# A minibinder against an SgcJ/EcaC family oxidoreductase

The binder covered a surface where a helix, short stretches of strand and several loops meet on an SgcJ/EcaC family oxidoreductase from Actinomycetes. That surface mixed exposed leucines with arginines and polar loop residues. All structures and binding effects here came from computer prediction, not from laboratory tests.

Target sequence: MTGEAARTTDTDRTRAVWATMARGWKAGSAELFASIFAEDVDFISVRGTAEKGRERVRARHALLFEGQYRDTVLEIRPDLVRHLRGGAVIVHATTRVIRPDGSSMSLTHAQAVLVEDAGAWHIAAFHNMIPAVP

Starting binder, 66 residues: MREFTEEELERLERLLGGPINYSNFKSAEELRKFLYGILEDLPDRLKKDYVEYVIKKYKEAKRRRR

Here is the predicted structure of the unmutated complex.
Amino acid sequence: MTGEAARTTDTDRTRAVWATMARGWKAGSAELFASIFAEDVDFISVRGTAEKGRERVRARHALLFEGQYRDTVLEIRPDLVRHLRGGAVIVHATTRVIRPDGSSMSLTHAQAVLVEDAGAWHIAAFHNMIPAVP
Amino acid sequence: MREFTEEELERLERLLGGPINYSNFKSAEELRKFLYGILEDLPDRLKKDYVEYVIKKYKEAKRRRR
């Protein structure tokens, strides 16, 4: 067992967050999608709006899943996973919204701060952006 | 409906989360509800102008698909 194996185990625990995010998106379930966020999350949307709390995130994504994002899937690629002192984790991810025909609707970059509480990881802060260069 | 600059139309697209998927909306009423929800933070006048623009384009897209 090497240090790489230990990091893989930690990565696997935070990977469940992204898997649930993608599953909620595919199901069009704003409740499942939002469940990975802390109750008091600080969320900055791709639109640049600052939104406070899991319920606000749920409500905005319910609108999107019933409309603009209907039948889309979310691809999430963690590009960076870095553990901080005190146990929080910073993740940088590239995300893509994919249409039923396989084409990309959008590409975004996100920074997230994850914290563990009661054996589950949640996103405490999330900042999404559209990169200037695709 | 007023004319929008390219910058204003790019802003609208970003606010909608990408190019609008007209086929995802069964009616203008359904699209209008979505637009007022997702654009709720905009000043009322700008919001109404954007909504009117998108509804017009929706109706044009539906007619051209026939």

Each variant was built on the best design so far, the incumbent, and compared with it. Every swap was in the binder.

## The loop beside the target's Gln68

The first swap was Leu16→Ile, at a loop residue whose backbone hydrogen-bonded to target Gln68. With the starting design as the baseline, predicted affinity stayed about level. The variant could not be placed reliably, so its contacts were uncertain, and it was not kept.

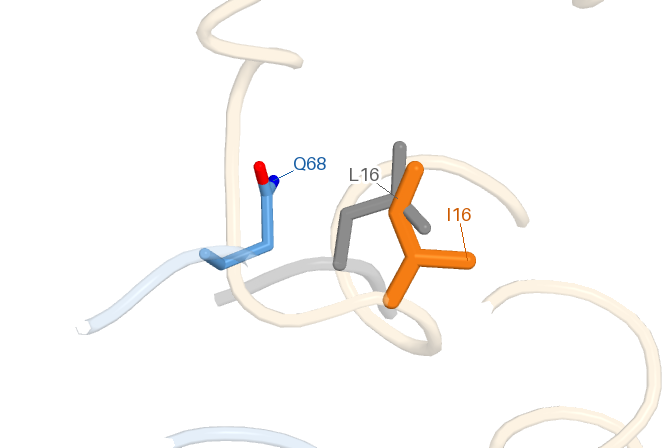
Leu16→Ile near target Gln68, with the old side chain gray, the new one orange and target residues blue, as in all the close-ups. Here and below, any dashes link polar atoms that lie close in one sampled model; only those that persist from model to model count as bonds in the text.

Asn21→Ser changed another loop residue with a backbone bond to target Gln68. The predicted effect was stronger binding, and this variant became the incumbent. Serine made the same bond, so the contacts did not explain the gain; a smaller side chain may have suited the loop better.

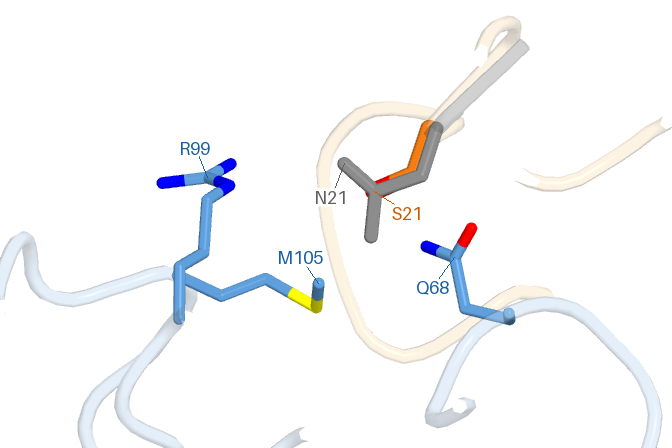
Asn21→Ser with target Gln68, Arg99 and Met105.

## The target's arginines and the neighboring surface

Leu15→Asp/Glu40→Asp altered two loop positions. Leu15 had rested against target Arg47, while Glu40 formed salt bridges with target Arg56 and Arg60. Relative to the incumbent, the pair strengthened the predicted association, and both swaps were carried forward.

Asp15 stayed against Arg47 and formed salt bridges with it and Arg60. It also hydrogen-bonded to target Ser45 and the backbone of target Val46 and Arg47, while its own backbone bonded to target Tyr69. Asp40 kept only Arg56. Elsewhere, binder Leu12, Leu16 and Asp41 gained contacts with target Arg47, Gln68 and Thr49, respectively, and binder Gly18 lost its bond to Gln68. A carboxylate plausibly suited this site rich in hydrogen-bond donors, though the pair could not show which swap mattered.

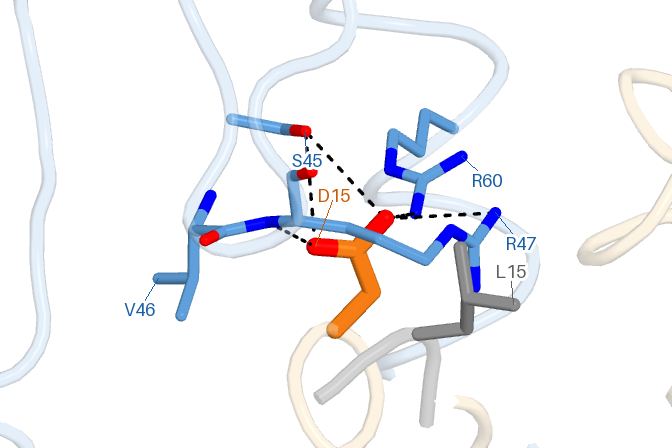
Leu15→Asp with target Ser45, Val46, Arg47 and Arg60.

Ile38→Tyr replaced a helix 2 residue that lay against target Arg60, Leu63 and Leu64 and bonded to Arg60 through its backbone. In the prediction, it seemed to hurt binding badly. No dependable placement emerged; the bulky, polar-tipped ring may not have fitted where isoleucine had.

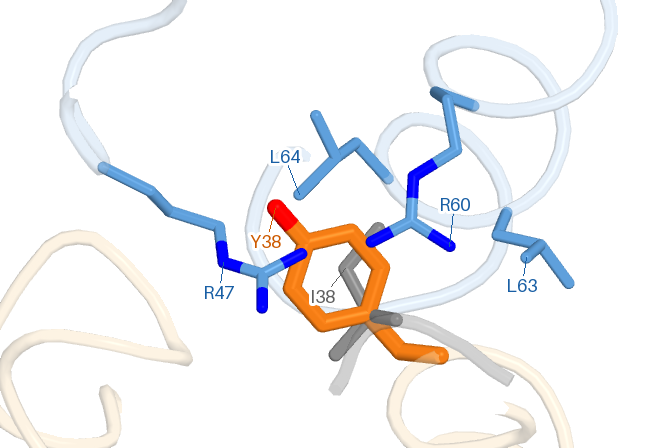
Ile38→Tyr with target Arg47, Arg60, Leu63 and Leu64.

Asp15→Arg reversed the charge at the residue bonded to target Ser45, Val46, Arg47, Arg60 and Tyr69. Against the incumbent, it sharply lowered predicted affinity. Arg15 still touched Arg47 but made none of those bonds, and binder Leu12 and Leu16 also lost contacts. Lost bonding and repulsion between the neighboring arginines probably both contributed.

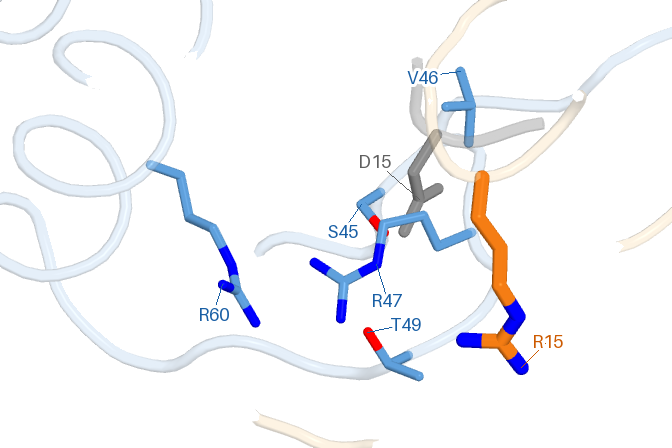
Asp15→Arg with target Ser45, Val46, Arg47, Thr49 and Arg60.

Pro19→Val changed a loop residue whose backbone bonded to target Gln68. The computed effect was much weaker binding, and the binder's position became uncertain. Proline restricts backbone rotation, so it may have held the loop in a shape that presented this bond.

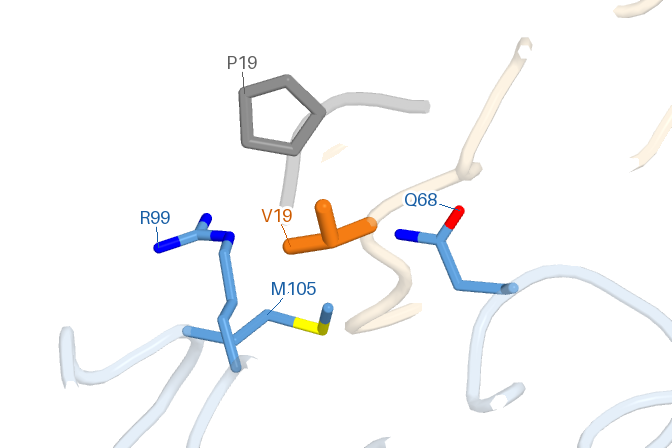
Pro19→Val, laid onto the earlier design's pose, with target Gln68, Arg99 and Met105.

Phe34→Leu/Gly37→Val changed helix 2, where Phe34 covered target Leu63, Leu64 and Gln68 and Gly37 only grazed Leu63. Relative to the incumbent, the pair greatly weakened the modelled association. The binder sat differently, with Leu34 against target Ala59, Ala62 and Leu63, and Val37 against target Arg56 and Ala59. Losing the ring, adding bulk at the glycine, or both could have displaced it.

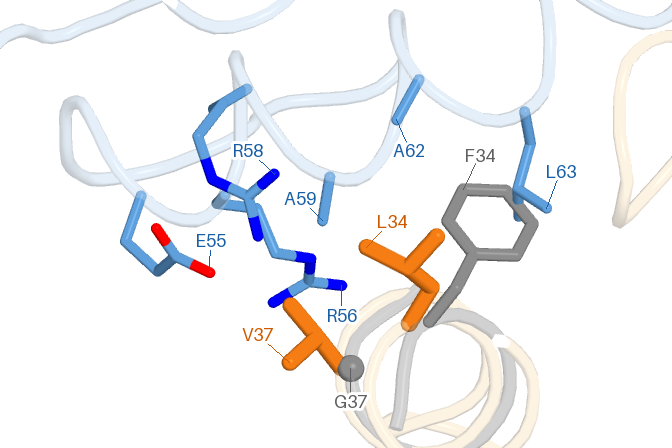
Phe34→Leu/Gly37→Val, with the old binder laid onto the new pose, near target Arg56, Ala59, Ala62 and Leu63.

## Helix 1 and the loop that follows it

Arg11→Tyr replaced a helix 1 residue that only brushed target Arg47. It seemed to help predicted binding and joined the incumbent. Tyr11 settled against Arg47, as did binder Arg14, and binder Phe25 reached target Gln68, although Asp15 lost its bond to target Tyr69. The swap probably helped by replacing a like charge with a ring, a good partner for arginine's flat guanidinium group.

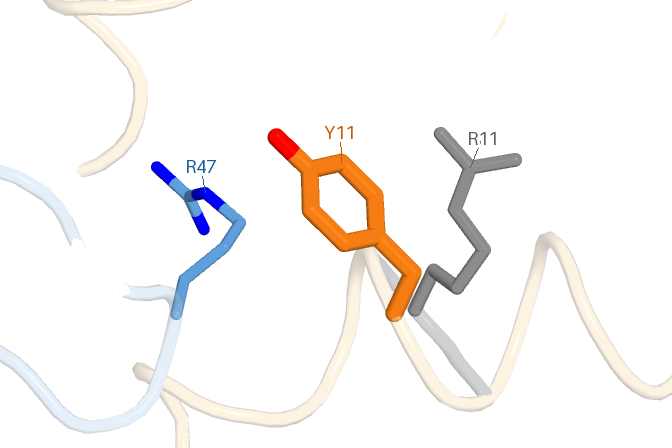
Arg11→Tyr beside target Arg47.

Asn24→Tyr changed a loop residue that hydrogen-bonded to the backbone of target Gly67 and Gln68, and through its own backbone to target Arg70. With the incumbent as the baseline, computed affinity fell steeply. The variant had no trustworthy placement, but tyrosine was probably unable to reproduce the short amide's bonds.

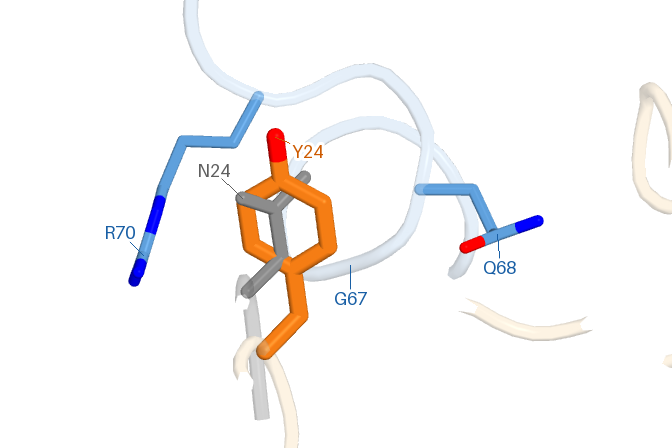
Asn24→Tyr with target Gly67, Gln68 and Arg70.

Arg14→Leu/Asp15→Gln came next. Arg14, in helix 1, had touched target Val46, Arg47 and Ile130, while Asp15 bonded to target Ser45, Val46 and Arg47. The expected effect was far weaker binding. Leu14 retained only Ile130, and Gln15 lay against Arg47 without bonding. Binder Tyr11 and Leu16 lost their contacts, though Gly18 regained its bond to target Gln68. Losing the carboxylate was a plausible cause, but Leu14 may have contributed.

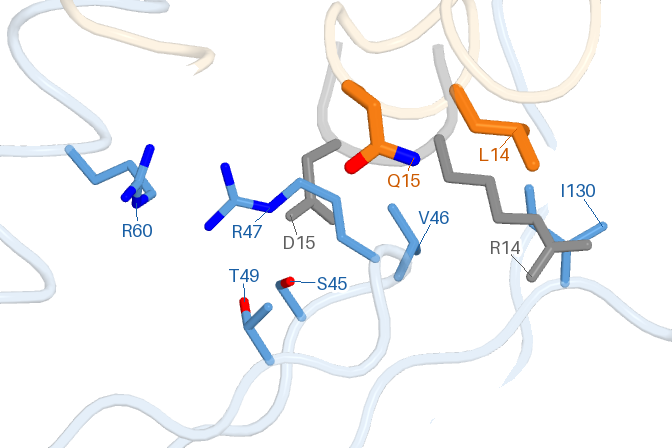
Arg14→Leu/Asp15→Gln with target Ser45, Val46, Arg47 and Ile130.

Phe25→Ile replaced a loop residue resting on target Gly67 and Gln68. Relative to the incumbent, it greatly weakened the predicted association and left the binder's location in doubt. Glycine exposes the backbone, which a flat ring may have covered better than a branched side chain could.

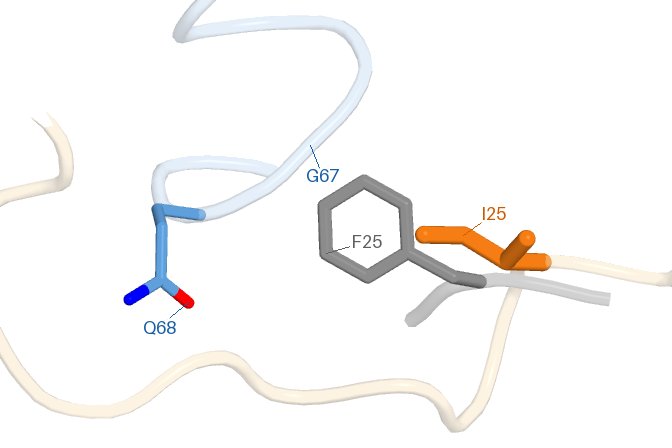
Phe25→Ile with target Gly67 and Gln68.

## Around the target's Leu64 and Gln68

Phe34→Ile changed the helix 2 residue spanning target Leu63, Leu64 and Gln68. By prediction, it seemed to hurt binding severely, and no reliable complex emerged. Together with the earlier variant carrying Leu34, this suggested that hydrophobicity alone was insufficient and that the ring's breadth mattered.

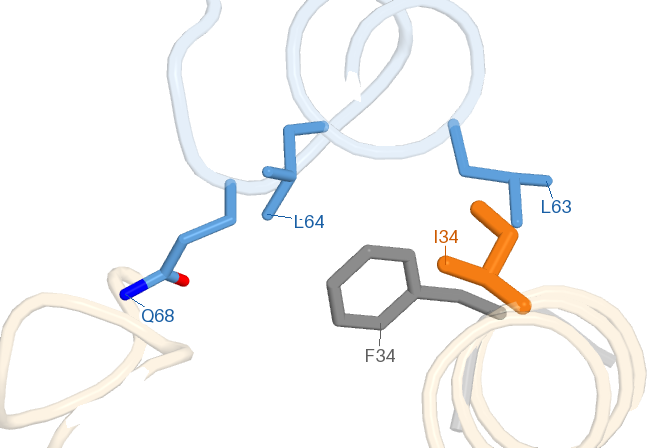
Phe34→Ile, laid onto the earlier design's pose, with target Leu63, Leu64 and Gln68.

Leu16→Ile was tried again, now that Leu16 both touched target Gln68 and bonded to it through the backbone. Against this incumbent, it raised predicted affinity and was kept. Ile16 preserved both contacts and also reached target Leu64, probably improving the hydrophobic fit. The same swap had been neutral at the start, so its value apparently depended on the intervening changes.

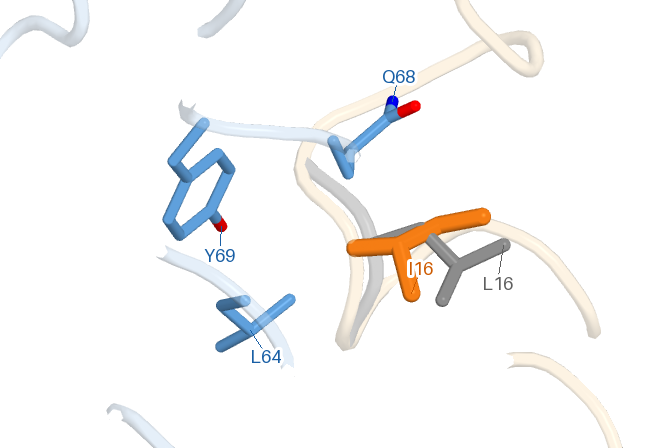
Leu16→Ile with target Leu64, Gln68 and Tyr69.

Ser21→Asn restored the original residue where serine's backbone bonded to target Gln68. The predicted effect was weaker binding, so serine stayed. The bond survived, again leaving the contacts uninformative, but the preference for serine had now appeared in both directions.

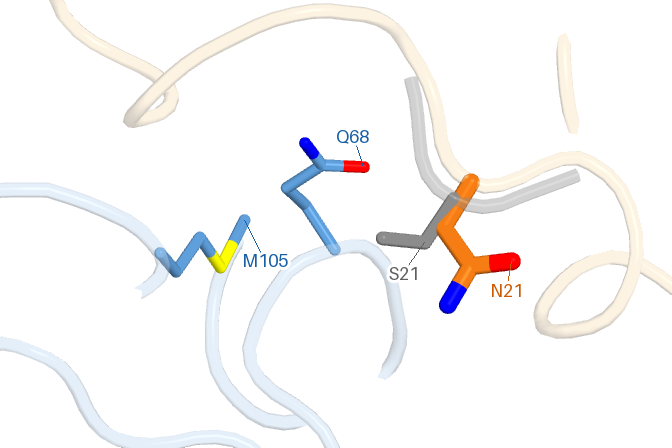
Ser21→Asn with target Gln68 and Met105.

Arg32→Glu reversed a helix 2 charge that had no consistent contact with the target. It left the predicted association essentially unaltered and was not kept. Glu32 made no lasting contact either, which probably explained the indifference.

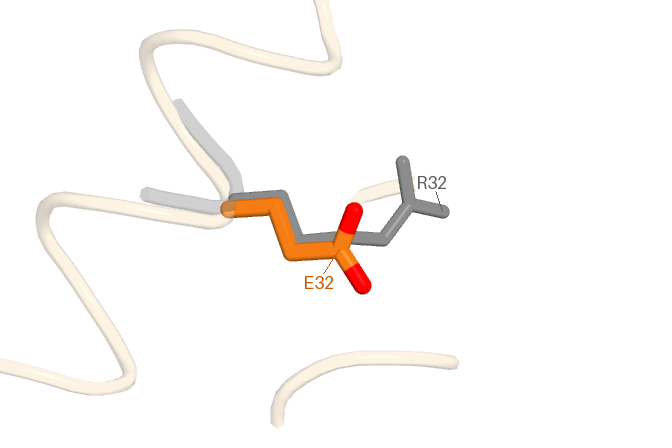
Arg32→Glu, with no target residue close enough to be drawn.

Asn24→Tyr was also retested, with Asn24 now resting on target Gly67 as well as bonding to target Gly67, Gln68 and Arg70. It again seemed very damaging to predicted binding. Tyr24 lay against Gly67 and Arg70 without hydrogen bonds, and binder Phe25 lost touch with Gly67 and Gln68. The ring apparently could not make up for the amide and may have disturbed its neighbor.

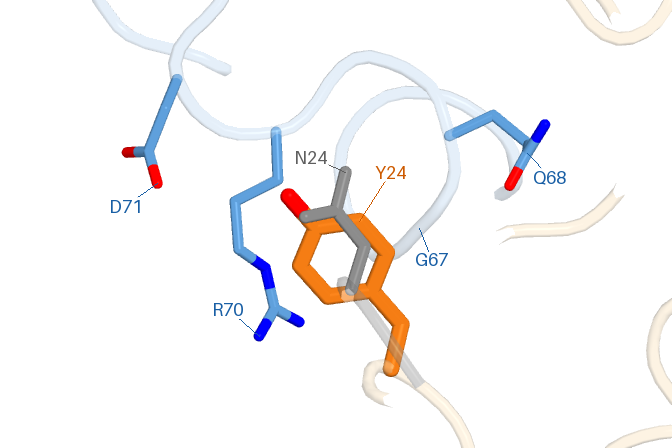
Asn24→Tyr with target Gly67, Gln68, Arg70 and Asp71.

## Around the target's Arg47

Asp15→Leu put the starting residue back in place of the aspartate bonded to target Ser45, Val46 and Arg47. With the incumbent as the baseline, modelled affinity dropped sharply. Leu15 touched Arg47 and bonded to it only through the backbone. Binder Tyr11 and Leu12 lost Arg47 and Arg14 lost Val46, despite new backbone bonds from binder Gly18 and Ile38 to target Gln68 and Arg47, respectively. This isolated reversal suggested that Asp15 had driven much of the earlier paired gain.

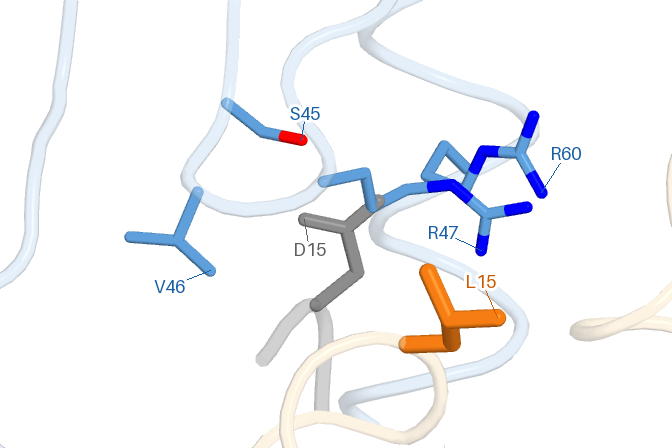
Asp15→Leu with target Ser45, Val46, Arg47 and Arg60.

Asp15→Pro replaced the same hydrogen-bonding, salt-bridging residue with a rigid ring. The expected effect was weaker binding, though the predicted loss was smaller than with leucine or arginine. Pro15 merely rested on target Arg47, and binder Asp41 no longer pressed against target Thr49. The missing carboxylate probably explained the decline, while the preserved helix 1 contacts may have softened it.

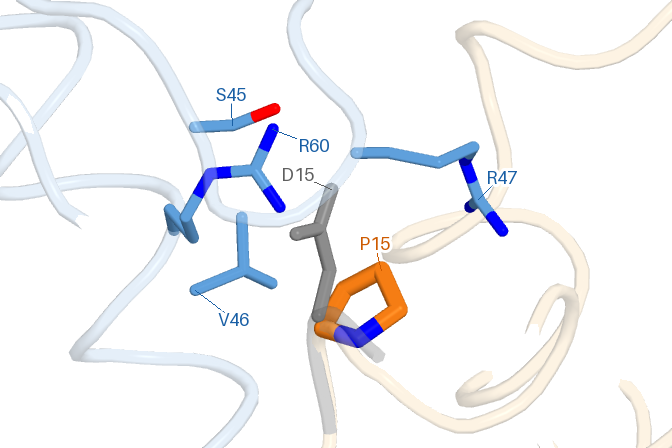
Asp15→Pro with target Ser45, Val46, Arg47 and Arg60.

Leu12→Phe/Asp41→Gln changed two residues flanking target Arg47. Leu12, in helix 1, bonded to it through the backbone, while the loop residue Asp41 formed a salt bridge with it and both touched and hydrogen-bonded to target Thr49. Relative to the incumbent, the pair greatly weakened the predicted association. Phe12 only skimmed Arg47, Gln41 made glancing contact with target Thr49, Glu51 and Arg56, and binder Leu42 lost Arg47. The lost charge, the added bulk or both could have been responsible.

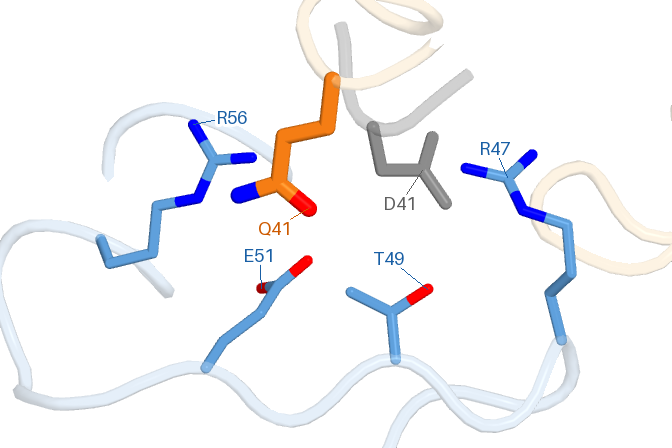
Asp41→Gln with target Arg47, Thr49, Glu51 and Arg56.

## The interface as a whole

The best design carried Arg11→Tyr/Leu15→Asp/Leu16→Ile/Asn21→Ser/Glu40→Asp. It was predicted to bind far better than the starting design, with a confidently modelled interface.

Its sequence: MREFTEEELEYLERDIGGPISYSNFKSAEELRKFLYGILDDLPDRLKKDYVEYVIKKYKEAKRRRR

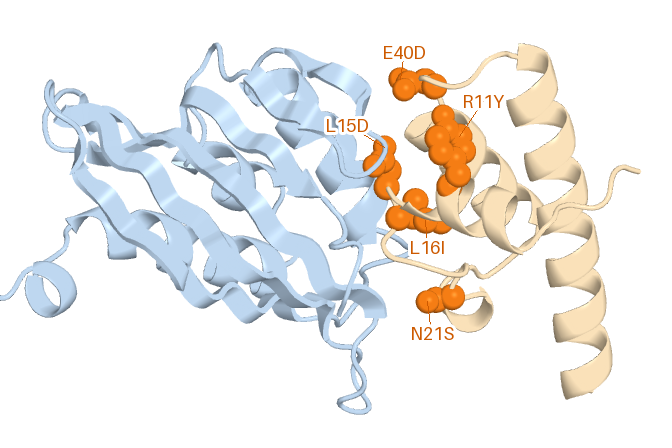
The final complex, with the target pale blue, the binder pale orange and side chains that differ from the start as orange spheres.

Around target Arg47, the predictions favored a short acid at binder position 15, able to reach target Ser45 and the adjoining backbone, and tyrosine at 11. Binder Arg14, Leu12 and Asp41 completed this site, and Asp40 paired with target Arg56, though none was tested alone.

Along the target's Gly67–Arg70 loop, they favored backbone bonds from binder Ile16, Pro19 and Ser21, a small amide at 24 and a flat ring at 25. Over target Leu63 and Leu64, they favored phenylalanine at 34 and compact isoleucine at 38, with Ile16 also reaching Leu64.

The predictions argued against a positive or uncharged residue at 15, tyrosine at 24 or 38, valine in place of Pro19, and branched aliphatic replacements for the phenylalanines at 25 and 34.